Tuning a minibinder against an AraC family regulator

The target is an AraC family transcriptional regulator from Fodinibius, or possibly one domain of it.

Target sequence: MQEKKYCYKPIHLKLSLNILKKNLKQITSVQDWARYMGYSRSYFSTSFSEHFGETPYKCLCRVRYTQLHKATLQYPYKTSRAIAAEIGLKDEQALYKFLKRHYETNFTELREKLLYDKEYNN

Starting minibinder, the first parent: MEFLKKMTTKRLLNLIYYLNTGGKGRLPVNLSEKDQKLSDAAHDEAMRRKAAGVDVAKADQEEQ

The two are predicted to dock like this:
Amino acid sequence: MQEKKYCYKPIHLKLSLNILKKNLKQITSVQDWARYMGYSRSYFSTSFSEHFGETPYKCLCRVRYTQLHKATLQYPYKTSRAIAAEIGLKDEQALYKFLKRHYETNFTELREKLLYDKEYNN
Amino acid sequence: MEFLKKMTTKRLLNLIYYLNTGGKGRLPVNLSEKDQKLSDAAHDEAMRRKAAGVDVAKADQEEQ
Repeated sequence: MQEKKYCYKPIHLKLSLNILKKNLKQITSVQDWARYMGYSRSYFSTSFSEHFGETPYKCLCRVRYTQLHKATLQYPYKTSRAIAAEIGLKDEQALYKFLKRHYETNFTELREKLLYDKEYNN
Repeated sequence: MEFLKKMTTKRLLNLIYYLNTGGKGRLPVNLSEKDQKLSDAAHDEAMRRKAAGVDVAKADQEEQ
């Protein structure tokens, strides 16, 4: 495509979760997610909530938490800084705040629990 | 998964939505490994259609 007429078309909102999961390291905010989907933040937020019954921010947090579990089990000895990067958080302080605010835990406690559950159940 | 290529774009999007949400009554759901692979394959097919010029973003608006 060599002409300016070709533009990125918006991605259907039903694909929002797949887009987020595939780009989680790069999507650091709801605004980033909306940009990846091809919408303004306000339109994305309203339309996402209509399709999924929750805010994009709440969903982003839940996806980060799920990916944090996967990354911790896959890489049990990675540093907290490396694990933070896996879920689109800047550093270990952001990871600390994320876990404390939303899940009332910290990474040391979470990792210990996840590795115990893996050993016992596997 | 060749059956995904035979689905209409509307049905493909509805499949992806259903896999990711478990229907409207259970949001969000953790997918099994098998269901996650299906969701990823369906996503890839939708993106292939978009790259080929299909207006995936408006596929279900034509039903309204």

All structures and binding outcomes here are computed predictions, not measurements.

Is the D40K mutant worth synthesizing if the goal is tighter binding?

Result: No, it is predicted to bind worse, and the parent stays. Binder Asp40 only grazes target Asn18 and Lys22, and lysine finds no lasting partner. Nearby, binder Asp44 loses its salt bridge to target Lys22, and binder His43 stops touching that residue. A new positive charge may be pushing the target's lysine away.

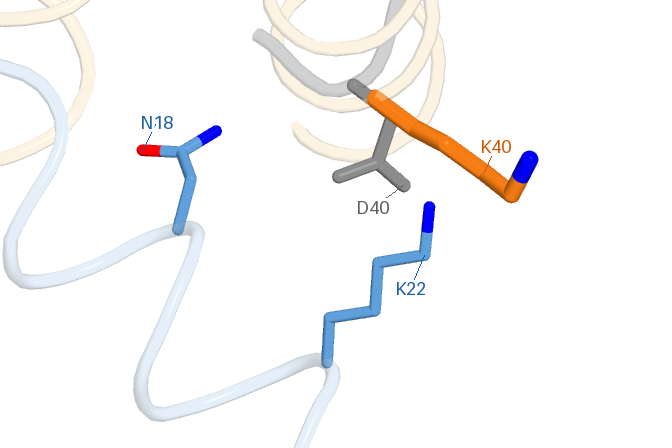
D40K beside target Asn18 and Lys22, with the old side chain in gray, the new one in orange and target residues in blue. Dashes in these pictures mark polar contacts in a single prediction; the text follows the consensus of the predictions, so the two can differ.

Would Y17F be expected to make a stronger or weaker binder?

Result: Neither; predicted binding is comparable, so tyrosine stays. Removing the hydroxyl of binder Tyr17 costs a hydrogen bond to the backbone of target His51, but the remaining ring rests against target Lys14, His51 and Phe52. The ring seems to do most of the work.

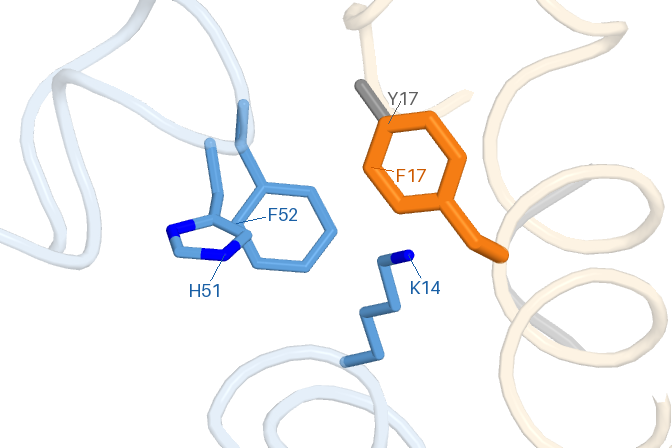
Y17F with target Lys14, His51 and Phe52.

Is D60L tolerated without loss of predicted affinity?

Result: No, predicted affinity falls sharply, and the swap is dropped. Binder Asp60 leans on target His12, hydrogen bonds to it and forms a salt bridge with target Lys14. Leucine can supply neither polar interaction, which may matter, but the mutant cannot be placed reliably on the target.

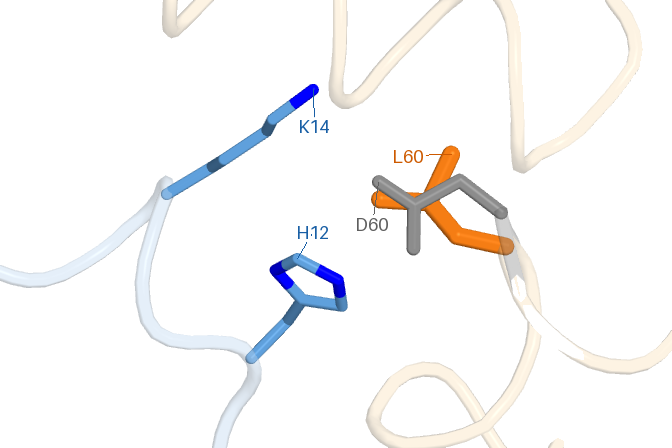
D60L with target His12 and Lys14.

How does the L27P mutant bind compared with the parent?

Result: It is predicted to bind far more tightly and becomes the parent. Binder Leu27, in a loop, lies against target Phe52. Proline meets target Glu54 instead, while its neighbor Pro28 picks up both Phe52 and Glu54. Proline restricts the backbone, so it may settle the loop into a better fit. Binder Ala46 and Lys50 lose touch with target Leu15 and Lys9, respectively.

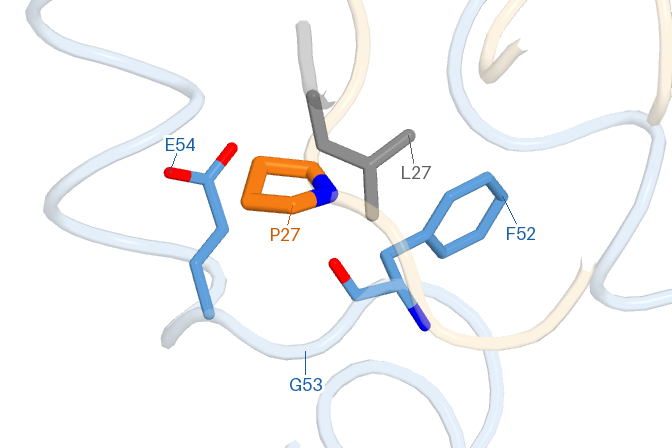
L27P with target Phe52, Gly53 and Glu54.

Is a mutant with both V29L and D60E worth making for tighter binding?

Result: No, it is expected to bind worse, and neither swap is kept. Binder Leu29 reaches target Arg62, Val63 and Thr66, where valine had no stable contact. The longer Glu60 keeps the salt bridge to target Lys14 but lets go of target His12. The binder's loop also shifts, with Pro27 taking target Leu17 and Phe52 from Pro28. Either swap could be responsible.

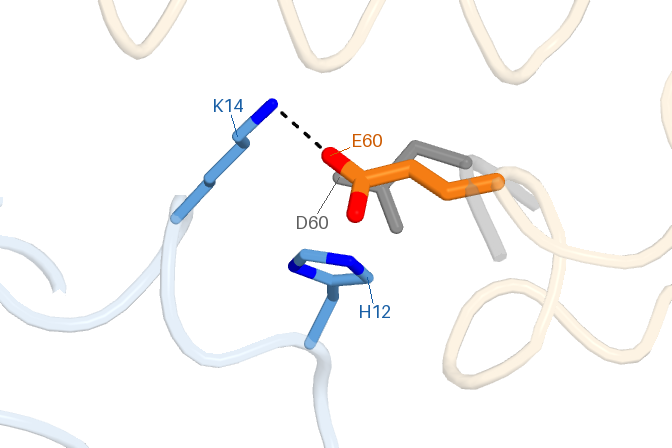
D60E with target His12 and Lys14.

If D40N were made, would you expect a stronger or weaker binder?

Result: Neither; modelled binding is about the same, and aspartate stays. Binder Asn40 just brushes target Asn18, much as aspartate did. Since losing the negative charge costs little, the earlier trouble with D40K probably comes from adding lysine.

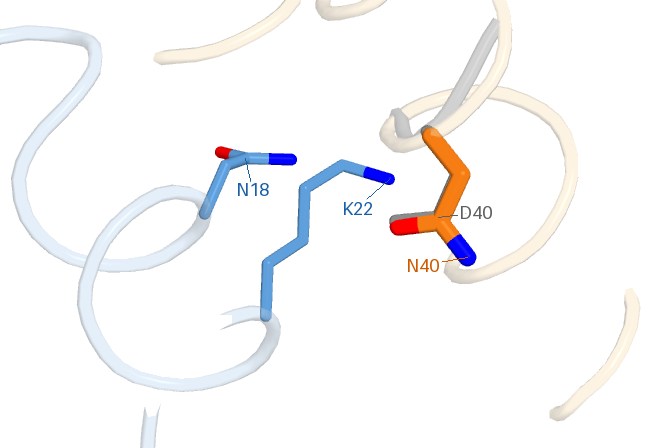
D40N with target Asn18 and Lys22.

Are N20R and R26L tolerated together?

Result: No, much of the predicted affinity is lost, and both are discarded. In the parent, binder Asn20 sits against target Leu17, while binder Arg26 skims target His51 and Phe52. A long arginine may not fit at position 20, but the mutant's placement is too uncertain to tell, and neither swap is tested alone.

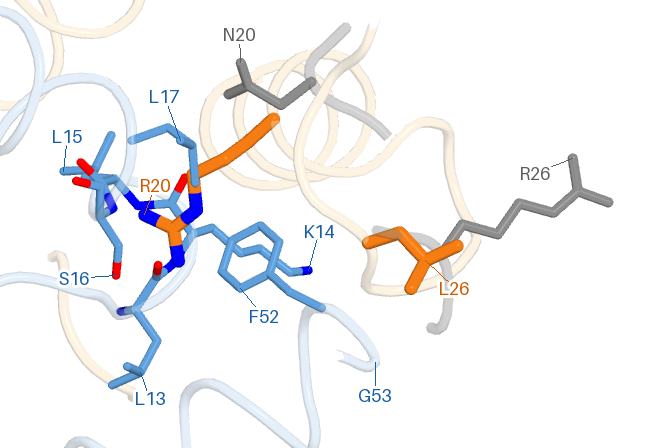
N20R and R26L laid onto the parent's pose, with target residues including Leu17, Phe52 and Gly53.

How does the L13Y mutant compare with the parent?

Result: It is predicted to bind about as well, and leucine stays. Tyrosine covers target His12 and Leu15 as binder Leu13 does. However, binder Ala57 leaves target Pro10, and binder Asp60 loses its hydrogen bond to target His12 and salt bridge to target Lys14. The contacts do not explain why this costs so little, and they caution against calling those bonds essential.

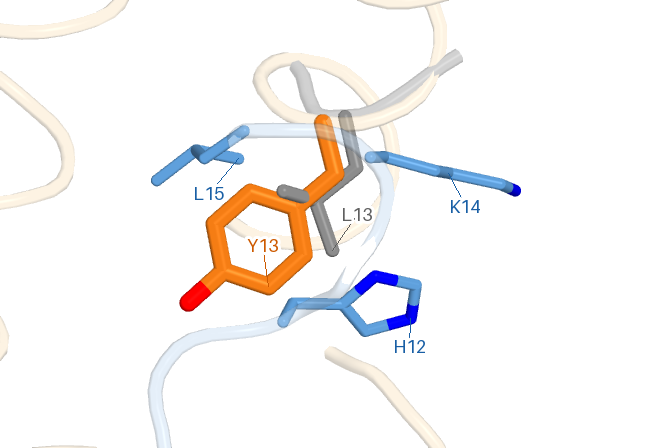
L13Y with target His12, Lys14 and Leu15.

Is D44M worth synthesizing in search of tighter binding?

Result: No, predicted binding is far worse, so the parent stands. Binder Asp44 forms a salt bridge with target Lys22, whereas the uncharged methionine makes no consistent contact. As with D40K, losing this charge pair accompanies a poorer outcome, suggesting that it helps hold the binder's third helix against the target.

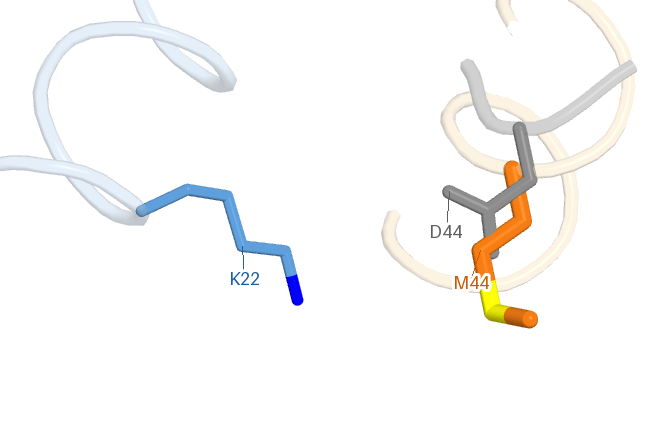
D44M with target Lys22.

Would I16V and H43F together give a stronger or weaker predicted binder?

Result: Stronger, by prediction, and this mutant becomes the parent. The smaller Val16 keeps isoleucine's contact with target Leu15. Binder Phe43 retains histidine's contacts with target Asn18, Ile19 and Lys22 and adds Leu15. Binder Asp40 also gains a hydrogen bond to target Asn18 and binder Met47 reaches target Ile11, although a backbone hydrogen bond between binder Ser39 and Asn18 disappears. A nonpolar ring plausibly suits the greasy Leu15 and Ile19 patch, but the credit belongs to the pair of swaps.

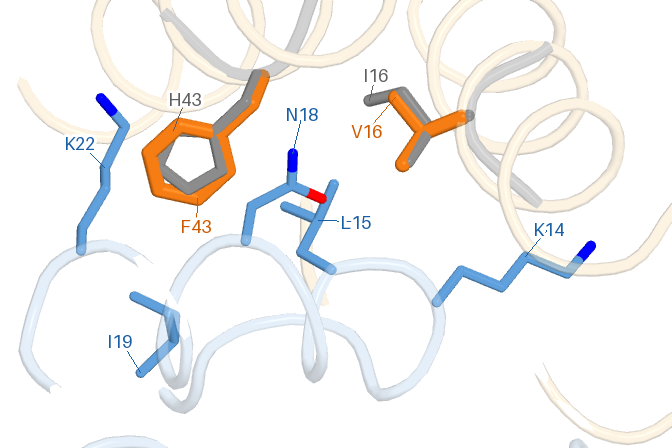
I16V and H43F with target Lys14, Leu15, Asn18, Ile19 and Lys22.

Is V16W tolerated without loss of modelled affinity?

Result: No, modelled affinity drops steeply, and valine stays. Binder Val16 nestles against target Leu15, as isoleucine did before it. With tryptophan, no trustworthy bound arrangement emerges. Its large ring system is probably too bulky for a space that accepts those smaller branched side chains.

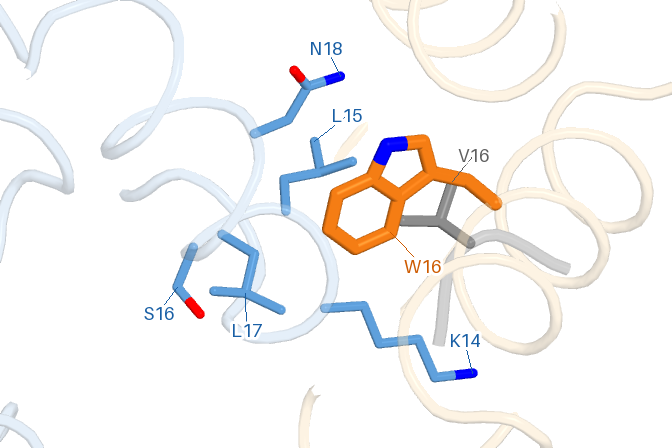
V16W with target Lys14 through Asn18.

How does a mutant carrying F43I and D60Y bind relative to the parent?

Result: It is predicted to bind far more weakly and is set aside. The swaps remove both the binder's ring over target Leu15 and Ile19 and its carboxylate beside target His12 and Lys14. The new contacts are too uncertain to read. D60L suggests that the change at 60 could suffice, so isoleucine at 43 cannot be judged separately.

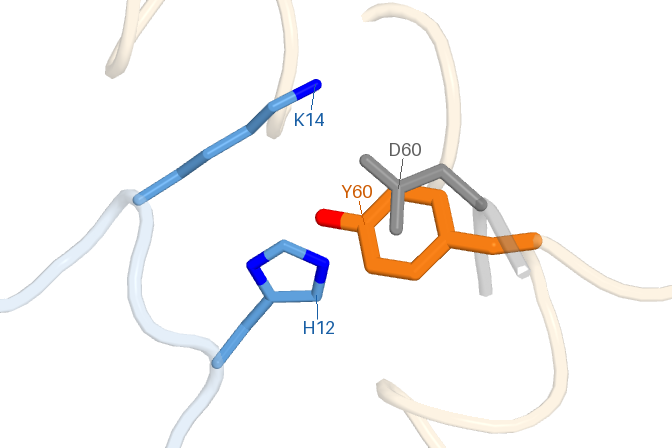
D60Y laid onto the parent's pose, with target His12 and Lys14.

Is the combination of L13F and F43K worth making for tighter binding?

Result: No, it is expected to bind far worse, and the parent remains. Binder Leu13 and Phe43 both touch target Leu15 in the parent, while the mutant has no dependable docked position. Because position 13 accepted tyrosine earlier, suspicion falls on binder Lys43, which would put a positive charge on a hydrophobic patch near target Lys22. That swap is not tested alone, though.

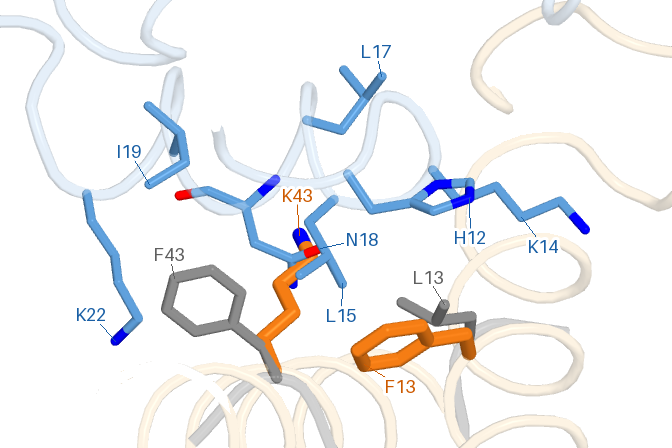
L13F and F43K laid onto the parent's pose, with target residues including His12, Leu15, Ile19 and Lys22.

Would K50H strengthen or weaken predicted binding?

Result: Neither; the prediction is comparable, and lysine stays. Binder Lys50 lies along target Lys9 and Ile11 and hydrogen bonds to the Lys9 backbone. Histidine keeps only the packing against Lys9. Gains elsewhere may compensate, as binder Asn20 hydrogen bonds to target Asn18 and binder Ala46 meets target Leu15.

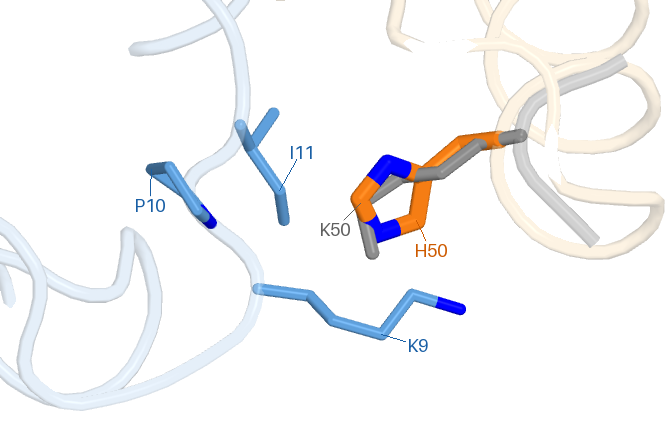
K50H with target Lys9, Pro10 and Ile11.

Is P28L tolerated without loss of predicted affinity?

Result: Yes, predicted affinity even improves, making this the new parent. Binder Pro28 contacts target Leu17, Phe52, Glu54 and Cys59, with a backbone hydrogen bond to target Arg62. Leucine merely grazes target Lys21, but binder Pro27 now fills the role Pro28 had. Binder Asn30 loses its hydrogen bond to target Thr66. The benefit may come from the loop reseating itself, since leucine's own contact does not explain it.

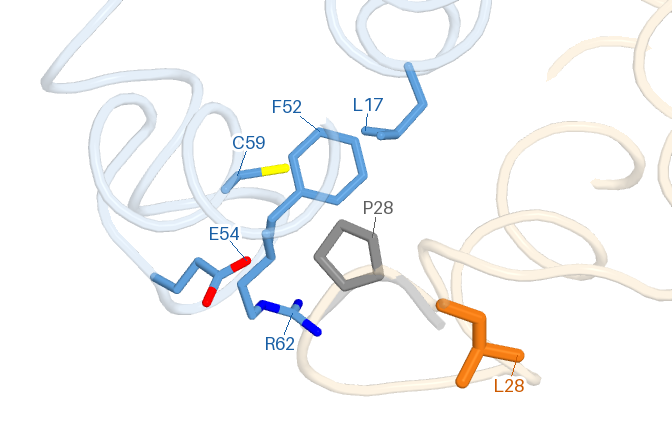
P28L with target Leu17, Phe52, Glu54, Cys59 and Arg62.

How does the S39V mutant bind compared with the parent?

Result: It is predicted to bind much as the parent does, so serine stays. Binder Ser39 hydrogen bonds to target Asn18, which valine only brushes. The bond may be dispensable because binder Asn20 and Asp40 also hydrogen bond to Asn18 in the parent.

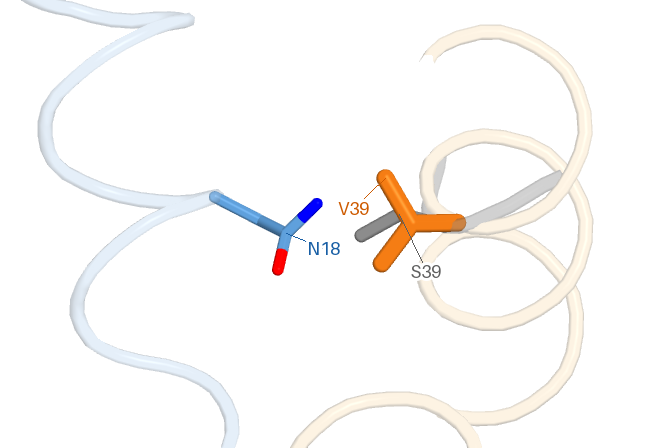
S39V with target Asn18.

Is R26K worth synthesizing if the goal is tighter binding?

Result: Probably not; computed binding looks unchanged, and arginine stays. Either residue at binder position 26 touches target Glu54 and makes a backbone-to-backbone hydrogen bond with target Phe52. Lysine adds a contact with target Arg62 to no clear benefit. Keeping the charge and the main-chain bond probably makes the swap neutral.

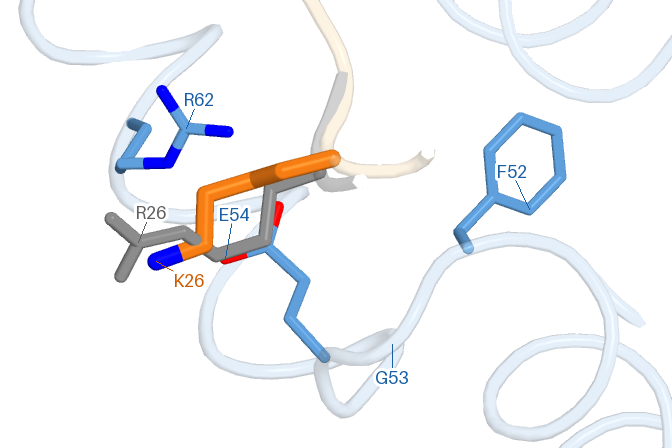
R26K with target Phe52, Gly53, Glu54 and Arg62.

The best design overall carries I16V, L27P, P28L and H43F. It is predicted to bind far better than the starting design, and its interface is modelled with confidence.

Final sequence: MEFLKKMTTKRLLNLVYYLNTGGKGRPLVNLSEKDQKLSDAAFDEAMRRKAAGVDVAKADQEEQ

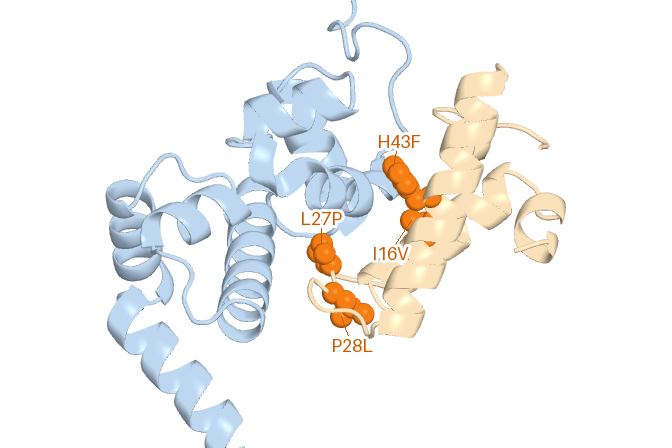
The final complex, with the target in pale blue, the binder in pale orange and side chains that differ from the start as orange spheres.

So what does this target want? The predictions favor nonpolar cover for target Leu15, supplied by binder Leu13, a compact branched residue at 16 and Phe43, which also reaches target Ile19. They favor a loop that seats a proline, here binder Pro27, against target Leu17, Phe52, Glu54 and Cys59. At binder position 17, either tyrosine or phenylalanine provides a ring against target Lys14 and Phe52.

Around that core, the predictions favor aspartate at binder position 44, facing target Lys22, and at 60, facing target His12 and Lys14. Binder positions 13, 26, 39 and 50 each accept a substitute without predicted gain, and 40 accepts asparagine. The changes to avoid are tryptophan at 16, lysine at 40 and hydrophobic replacements at 44 or 60. Arginine at 20 and lysine at 43 also look risky, though that evidence comes only from paired swaps.